Client: My target is an aminoglycoside phosphotransferase with this sequence: METSWGPADLDVAHCSTALALLHGVPEGMRFADRYLAAGGTLAEDGTAHLYWRLLDALGFAPDAEKVAVPWRELGRVDLTPSVLTRRLEGYIEALFDRYA

The starting design is an 88-residue minibinder: PSRAEKLEAIEAGDREAREIIAELRAAHRAGDPDAKEALRRRFQRLFKQMVDIEADSRDDPELTRLAKRRFLASFKDALRVMRELARQ

Co-folded model of the target and the binder:
Amino acid sequence: METSWGPADLDVAHCSTALALLHGVPEGMRFADRYLAAGGTLAEDGTAHLYWRLLDALGFAPDAEKVAVPWRELGRVDLTPSVLTRRLEGYIEALFDRYA
Amino acid sequence: PSRAEKLEAIEAGDREAREIIAELRAAHRAGDPDAKEALRRRFQRLFKQMVDIEADSRDDPELTRLAKRRFLASFKDALRVMRELARQ
Repeated sequence: METSWGPADLDVAHCSTALALLHGVPEGMRFADRYLAAGGTLAEDGTAHLYWRLLDALGFAPDAEKVAVPWRELGRVDLTPSVLTRRLEGYIEALFDRYA
Repeated sequence: PSRAEKLEAIEAGDREAREIIAELRAAHRAGDPDAKEALRRRFQRLFKQMVDIEADSRDDPELTRLAKRRFLASFKDALRVMRELARQ
């Protein structure tokens, strides 16, 4: 079976990771559900979906501070490096629980 | 693949992940960005394989639990190392 990602899957993965970092794991997990509920389309194969979400999270990991800096400048000083690490770890754990 | 072959694939993936993590630390200490990028891509390929192994194990609850436990732990370690190295 061919497994390939589409532009929507990557965009959903990227937005979801950003939400998990900025607003917490529950928000990162809910975005894909909201996208589907709004009529969006994602890969039907849960394994492919899991792959794209985890790939994005790992790629995001070294650059998480760059995404968080503007929010810290606006007052979100709670978005420390340790908080971001904890959120990314919790996010990949939640992805495995949901889609694995 | 047989149950034994699936078990070996899970164990092999876990070993490869630990090797990649150790090599990432070494490449970082050496100041070798090309090696770090090659190892990042190697981890992405392993990552795909491990997800496929988990998917192939879903009809065997014991294998599923093992794959999920080992794979998740490896990903958390890799994530932690990548963040640790990026902040240095």

How does it sit on the target?

Consultant: Its second and third helices lie across a mostly helical surface. Binder residues F43, F47, L72, F75 and L79 cover a hydrophobic patch that includes target L54, L55, L58, L88, I92 and F96. Along one edge, binder K76, R80 and R83 form salt bridges with target E93, E89 and E65, respectively. All structures and binding outcomes here are computed, and none is backed by experiment.

Client: Does V51F improve binding, or is it a liability?

Consultant: It's a predicted liability. Binder V51, on helix 2, rests against target T47, and with phenylalanine there the binder has no reliable placement. The ring may be too bulky for a space that suits valine.

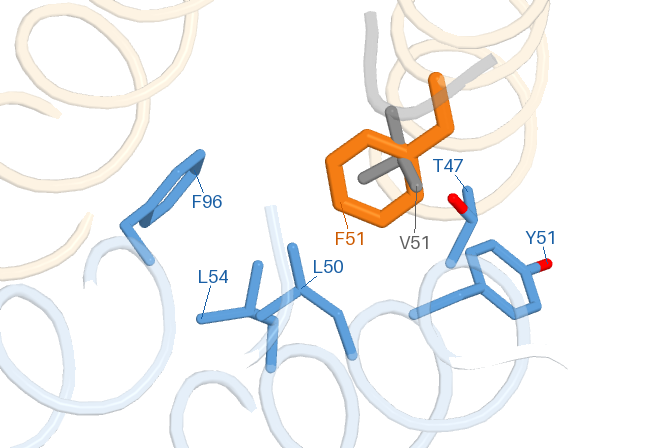
V51F is shown near target T47, L50 and Y51, with the old side chain gray, the new one orange and target residues blue. The close-ups each come from a single predicted structure, whose polar contacts are dashed; the discussion ignores those that don't recur across predictions.

Client: Does the binder bind the target better with R58Y?

Consultant: No, it is predicted to bind worse. Binder R58 hydrogen-bonds to target T47 and the backbone of Y99, and touches A100. The candidate's pose is uncertain, but tyrosine plausibly cannot replace arginine's flexible reach and multiple hydrogen-bond donors.

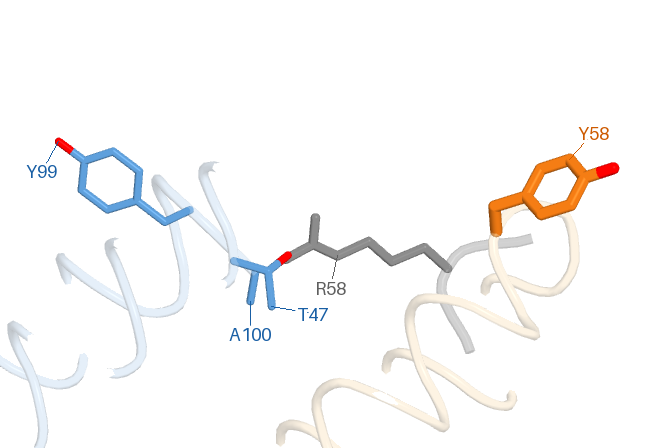
R58Y is shown with target T47, Y99 and A100.

Client: If the working design, still the starting sequence, acquires K68R+F75V+R83Q, which way would binding move?

Consultant: Downward, by prediction. On helix 3, K68 touches target F96, F75 covers target L54, L58 and I92, and R83 bonds with target E65, T85 and the backbone of A61 and P81. No convincing complex emerges after the change. Both the smaller core residue and the lost charge could hurt, but this candidate cannot separate the substitutions.

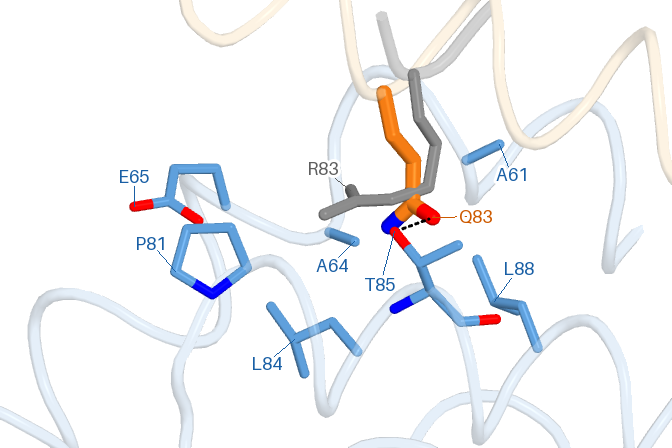
R83Q is shown among target A61, E65, P81 and T85.

Client: Is K48A a help or a liability?

Consultant: A liability, in the model. Binder K48 lies against target Y51, and the alanine version finds no dependable pose. Lysine's long hydrocarbon stem can cover an aromatic ring, and alanine is probably too short to do so.

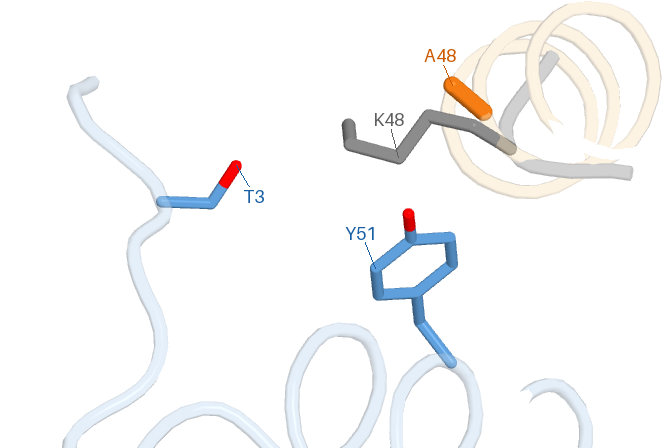
K48A, laid onto the earlier design's pose, is shown with target T3 and Y51.

Client: Is binding any better with F75W?

Consultant: No, the prediction is worse. Binder F75 sits among target L54, L58 and I92, and tryptophan leaves the binder's placement unresolved. Its larger ring system may not fit there, even though it keeps the site aromatic.

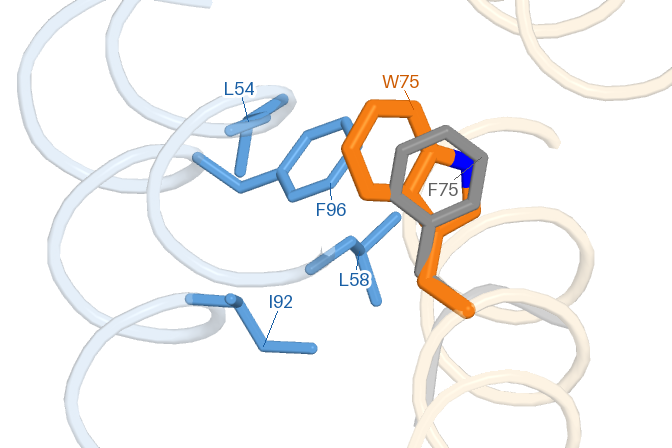
F75W is shown with target L54, L58, I92 and F96.

Client: Suppose the working design takes F47L. Where does binding go?

Consultant: Sharply upward, as predicted, and F47L joins the working design. Binder F47 touches target Y51, L54 and L55. Leucine keeps those neighbours and adds target L58, while binder K68 gains contact with target A100. A smaller, branched side chain may let the helices settle more comfortably against this leucine-rich surface.

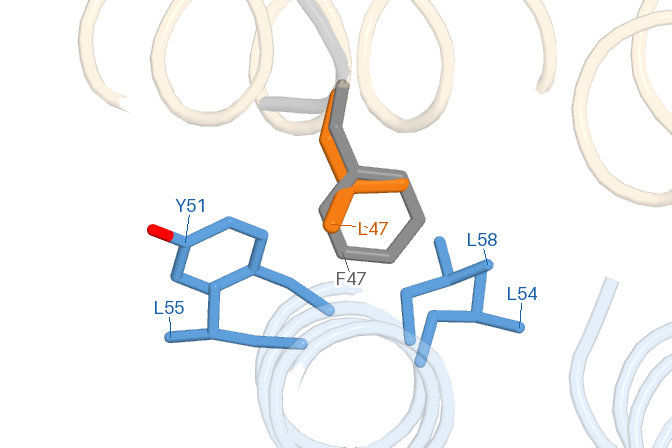
F47L is shown against target Y51, L54, L55 and L58.

Client: Does L79G improve on that, or set it back?

Consultant: It sets predicted binding far back. In the working design, L79 presses against target L88 and E89, whereas glycine only grazes target L58, A61 and L88. Binder R83 also loses its hydrogen bond to the backbone of target A61, although it and R87 find new contacts. Glycine probably leaves a hollow and makes the helix less stable.

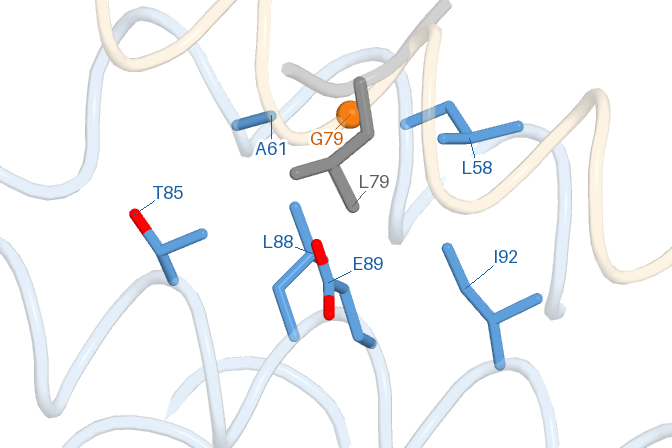
L79G is shown near target L58, A61, L88 and E89.

Client: Does the binder hold on better with R58E?

Consultant: No, it is expected to bind far worse. Binder R58 hydrogen-bonds to the backbone of target Y99 and leans on A100, while the glutamate version has no trustworthy pose. Glutamate reverses the charge and cannot donate a hydrogen bond to a backbone carbonyl. Together with R58Y, this suggests that the site favors a long, positively charged donor.

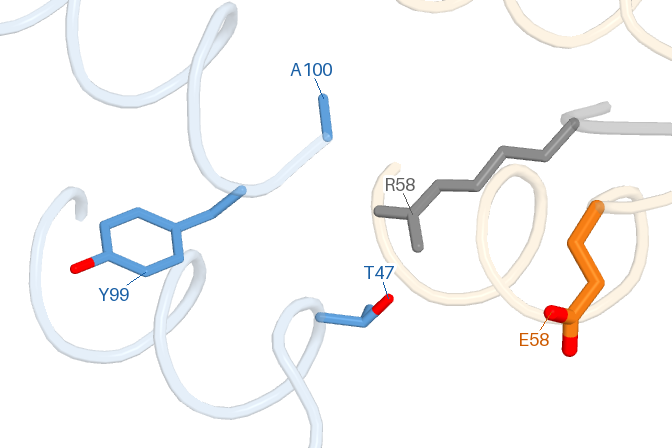
R58E is shown beside target T47, Y99 and A100.

Client: Which direction would R80N take binding?

Consultant: Steeply downward, in the prediction. Binder R80 touches target T85 and forms a salt bridge with E89, whereas asparagine offers only a hydrogen bond to E89. Binder R83 also loses its bonds to the backbone of target A61 and P81. Binder F71 and L79 gain some packing, apparently too little to offset the weakened polar network.

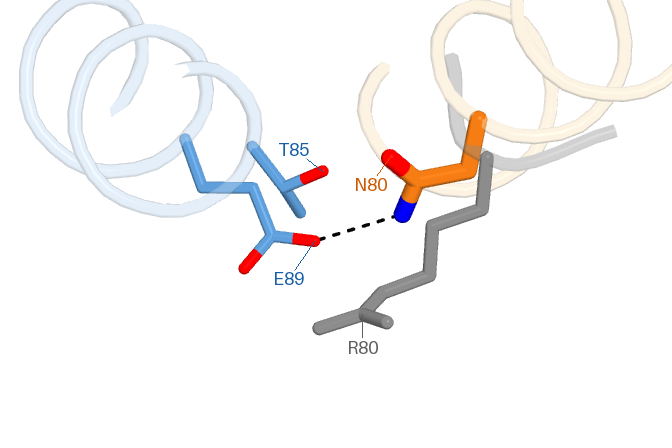
R80N is shown with target T85 and E89.

Client: Does F43Y help binding or hurt it?

Consultant: Neither; it's computed to be neutral. Either ring rests on target L58, and contacts elsewhere show both gains and losses. The added hydroxyl seems tolerated without contributing much, so the working design keeps F43.

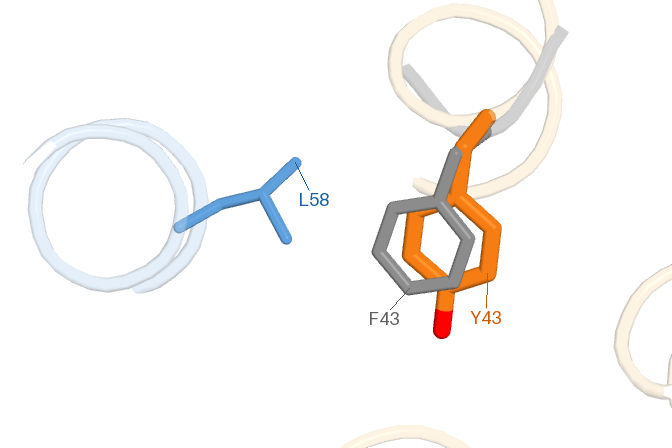
F43Y is shown next to target L58.

Client: Does R83H make for better binding?

Consultant: No, modelled binding is worse. Binder R83 forms a salt bridge with target E65 and hydrogen-bonds to T85 and the backbone of A61 and P81. Histidine hydrogen-bonds to target E65 and T85 and touches P81 and L84, but loses the salt bridge and backbone bonds. Being shorter and mostly uncharged, it probably does only part of arginine's job.

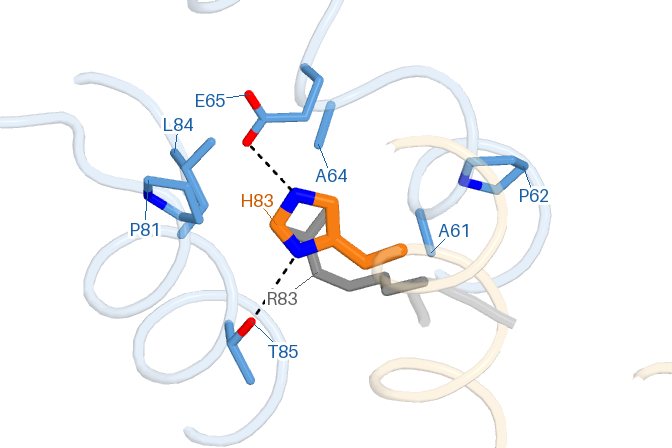
R83H is shown among target A61, E65, P81, L84 and T85.

Client: If the working design acquires E54I, how would binding shift?

Consultant: Upward, by prediction, so E54I is carried forward with F47L. Binder E54 touches only target A100, while isoleucine also reaches F96. Binder F71 replaces F75 against that same ring, and binder L79 gains target I92. A nonpolar side chain plausibly suits these surroundings better than a carboxylate.

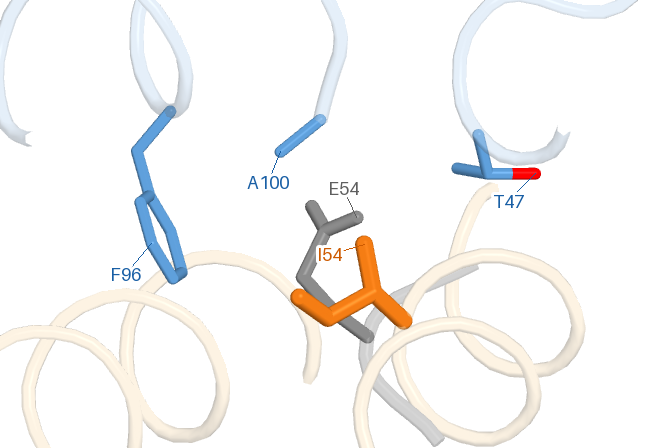
E54I is shown with target T47, F96 and A100.

Client: Is M82I an improvement or a liability?

Consultant: Neither; predicted binding stays about level. Binder M82 touches target L58, and isoleucine touches target A61 and P62 instead. That looks like an even exchange of nonpolar contacts, and the working design keeps M82.

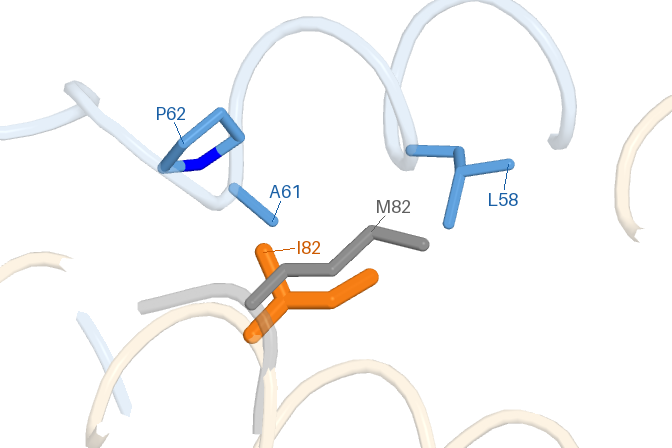
M82I is shown near target L58, A61 and P62.

Client: Does the binder do better with Q44Y+K68V+K76N?

Consultant: No, far worse in the prediction. In the working design, Q44 touches target L55, K68 touches target A100, and K76 lies along target E89 while pairing with E93. The candidate cannot be placed with confidence, so its contacts don't reveal which substitution is responsible.

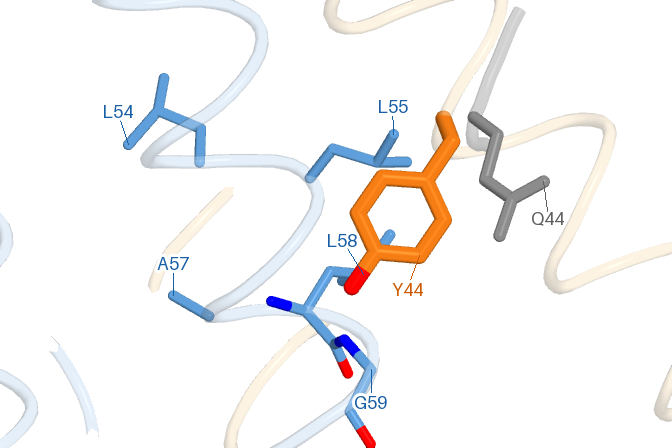
Q44Y, laid onto the earlier design's pose, is shown with target L54, L55 and L58.

Client: Where would binding head with K68W+L79Y+M82V?

Consultant: A long way down, according to the model. Beforehand, binder L79 nestles among target L58, L88 and I92, with binder K68 on target A100 and binder M82 on target L58. Afterwards there is no well-defined complex. Tyrosine might crowd the leucine's site or bury an unpaired hydroxyl, but the other substitutions could also contribute.

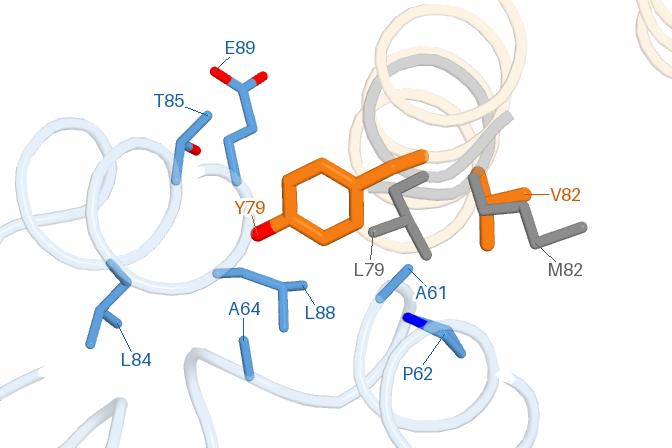
L79Y+M82V is shown near target A61, P62, T85 and L88.

Client: Does I54L strengthen binding or weaken it?

Consultant: Neither; it is predicted to be about the same, and I54 stays. Leucine keeps the contact with target A100 but loses F96, while binder R87 gains a salt bridge with target E65. So the benefit of E54I may owe more to replacing glutamate with something nonpolar than to touching target F96.

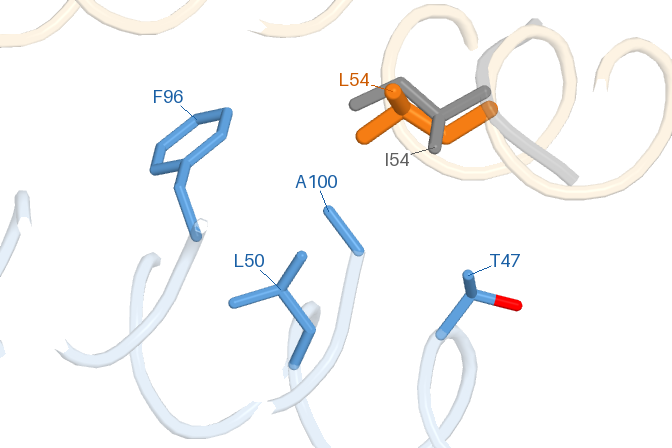
I54L is shown with target T47, L50, F96 and A100.

Client: Does the binder bind better with T64H+K76L+M82I?

Consultant: Yes, predicted binding is better, and all three enter the working design. Binder T64 has no lasting target contact, and histidine only brushes target A100. K76L gives up the salt bridge with target E93, stays against E89 and adds I92. Binder I82 keeps methionine's contact with target L58 and adds A61 and P62. Elsewhere, binder R87 pairs with target E65, and binder F71 leaves target F96. Broader nonpolar coverage may explain the gain, but M82I alone is neutral and the other two are never isolated, so none takes individual credit.

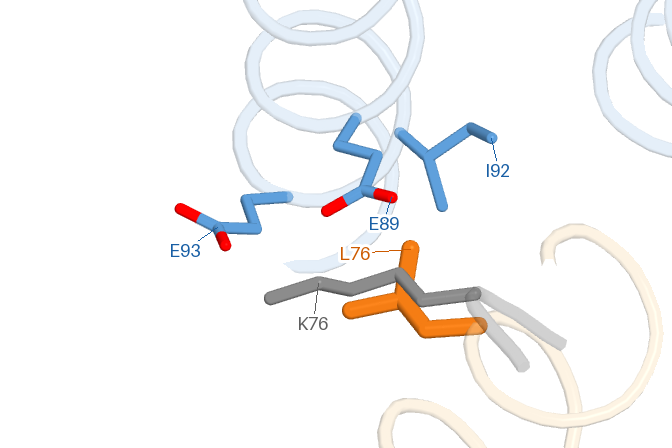
K76L is shown beside target E89, I92 and E93.

Client: Which design comes out best overall?

Consultant: The one carrying F47L+E54I+T64H+K76L+M82I. Its interface is modelled with confidence, and it is predicted to bind far better than the start. Its sequence is: PSRAEKLEAIEAGDREAREIIAELRAAHRAGDPDAKEALRRRFQRLLKQMVDIIADSRDDPELHRLAKRRFLASFLDALRVIRELARQ

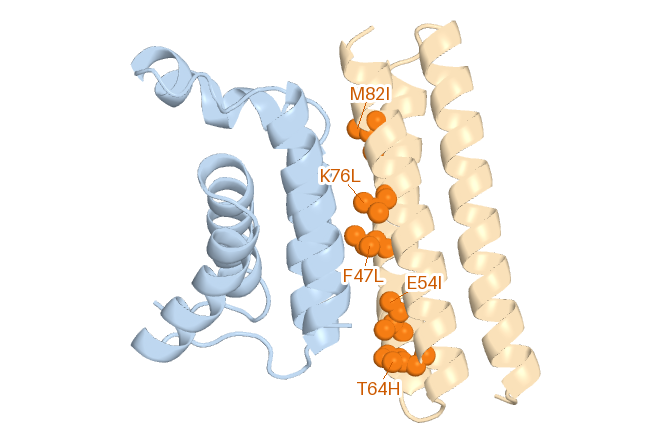
The whole final complex is shown with the target pale blue, the binder pale orange and side chains that differ from the start as orange spheres.

Client: So what does this target want from a binder?

Consultant: The predictions favor two helices presenting a closely fitted hydrophobic face. On the binder, that means leucine over phenylalanine at 47, facing target Y51, L54 and L55, with phenylalanine at 75 and leucine at 79 covering the patch around target I92. Binder position 54 suits isoleucine or leucine, 43 accepts phenylalanine or tyrosine, and L76 and I82 are favored as a set with H64.

Around that face, they favor arginines. Binder R80 pairs with target E89, and binder R83 ties together target E65, T85 and nearby backbone. Binder R58 fares better than either replacement, though its partner varies and in the final design is target D45.

They argue against extra bulk at binder positions 51 and 75, stripping the side chains at 48 or 79, and exchanging those arginines for neutral or acidic residues.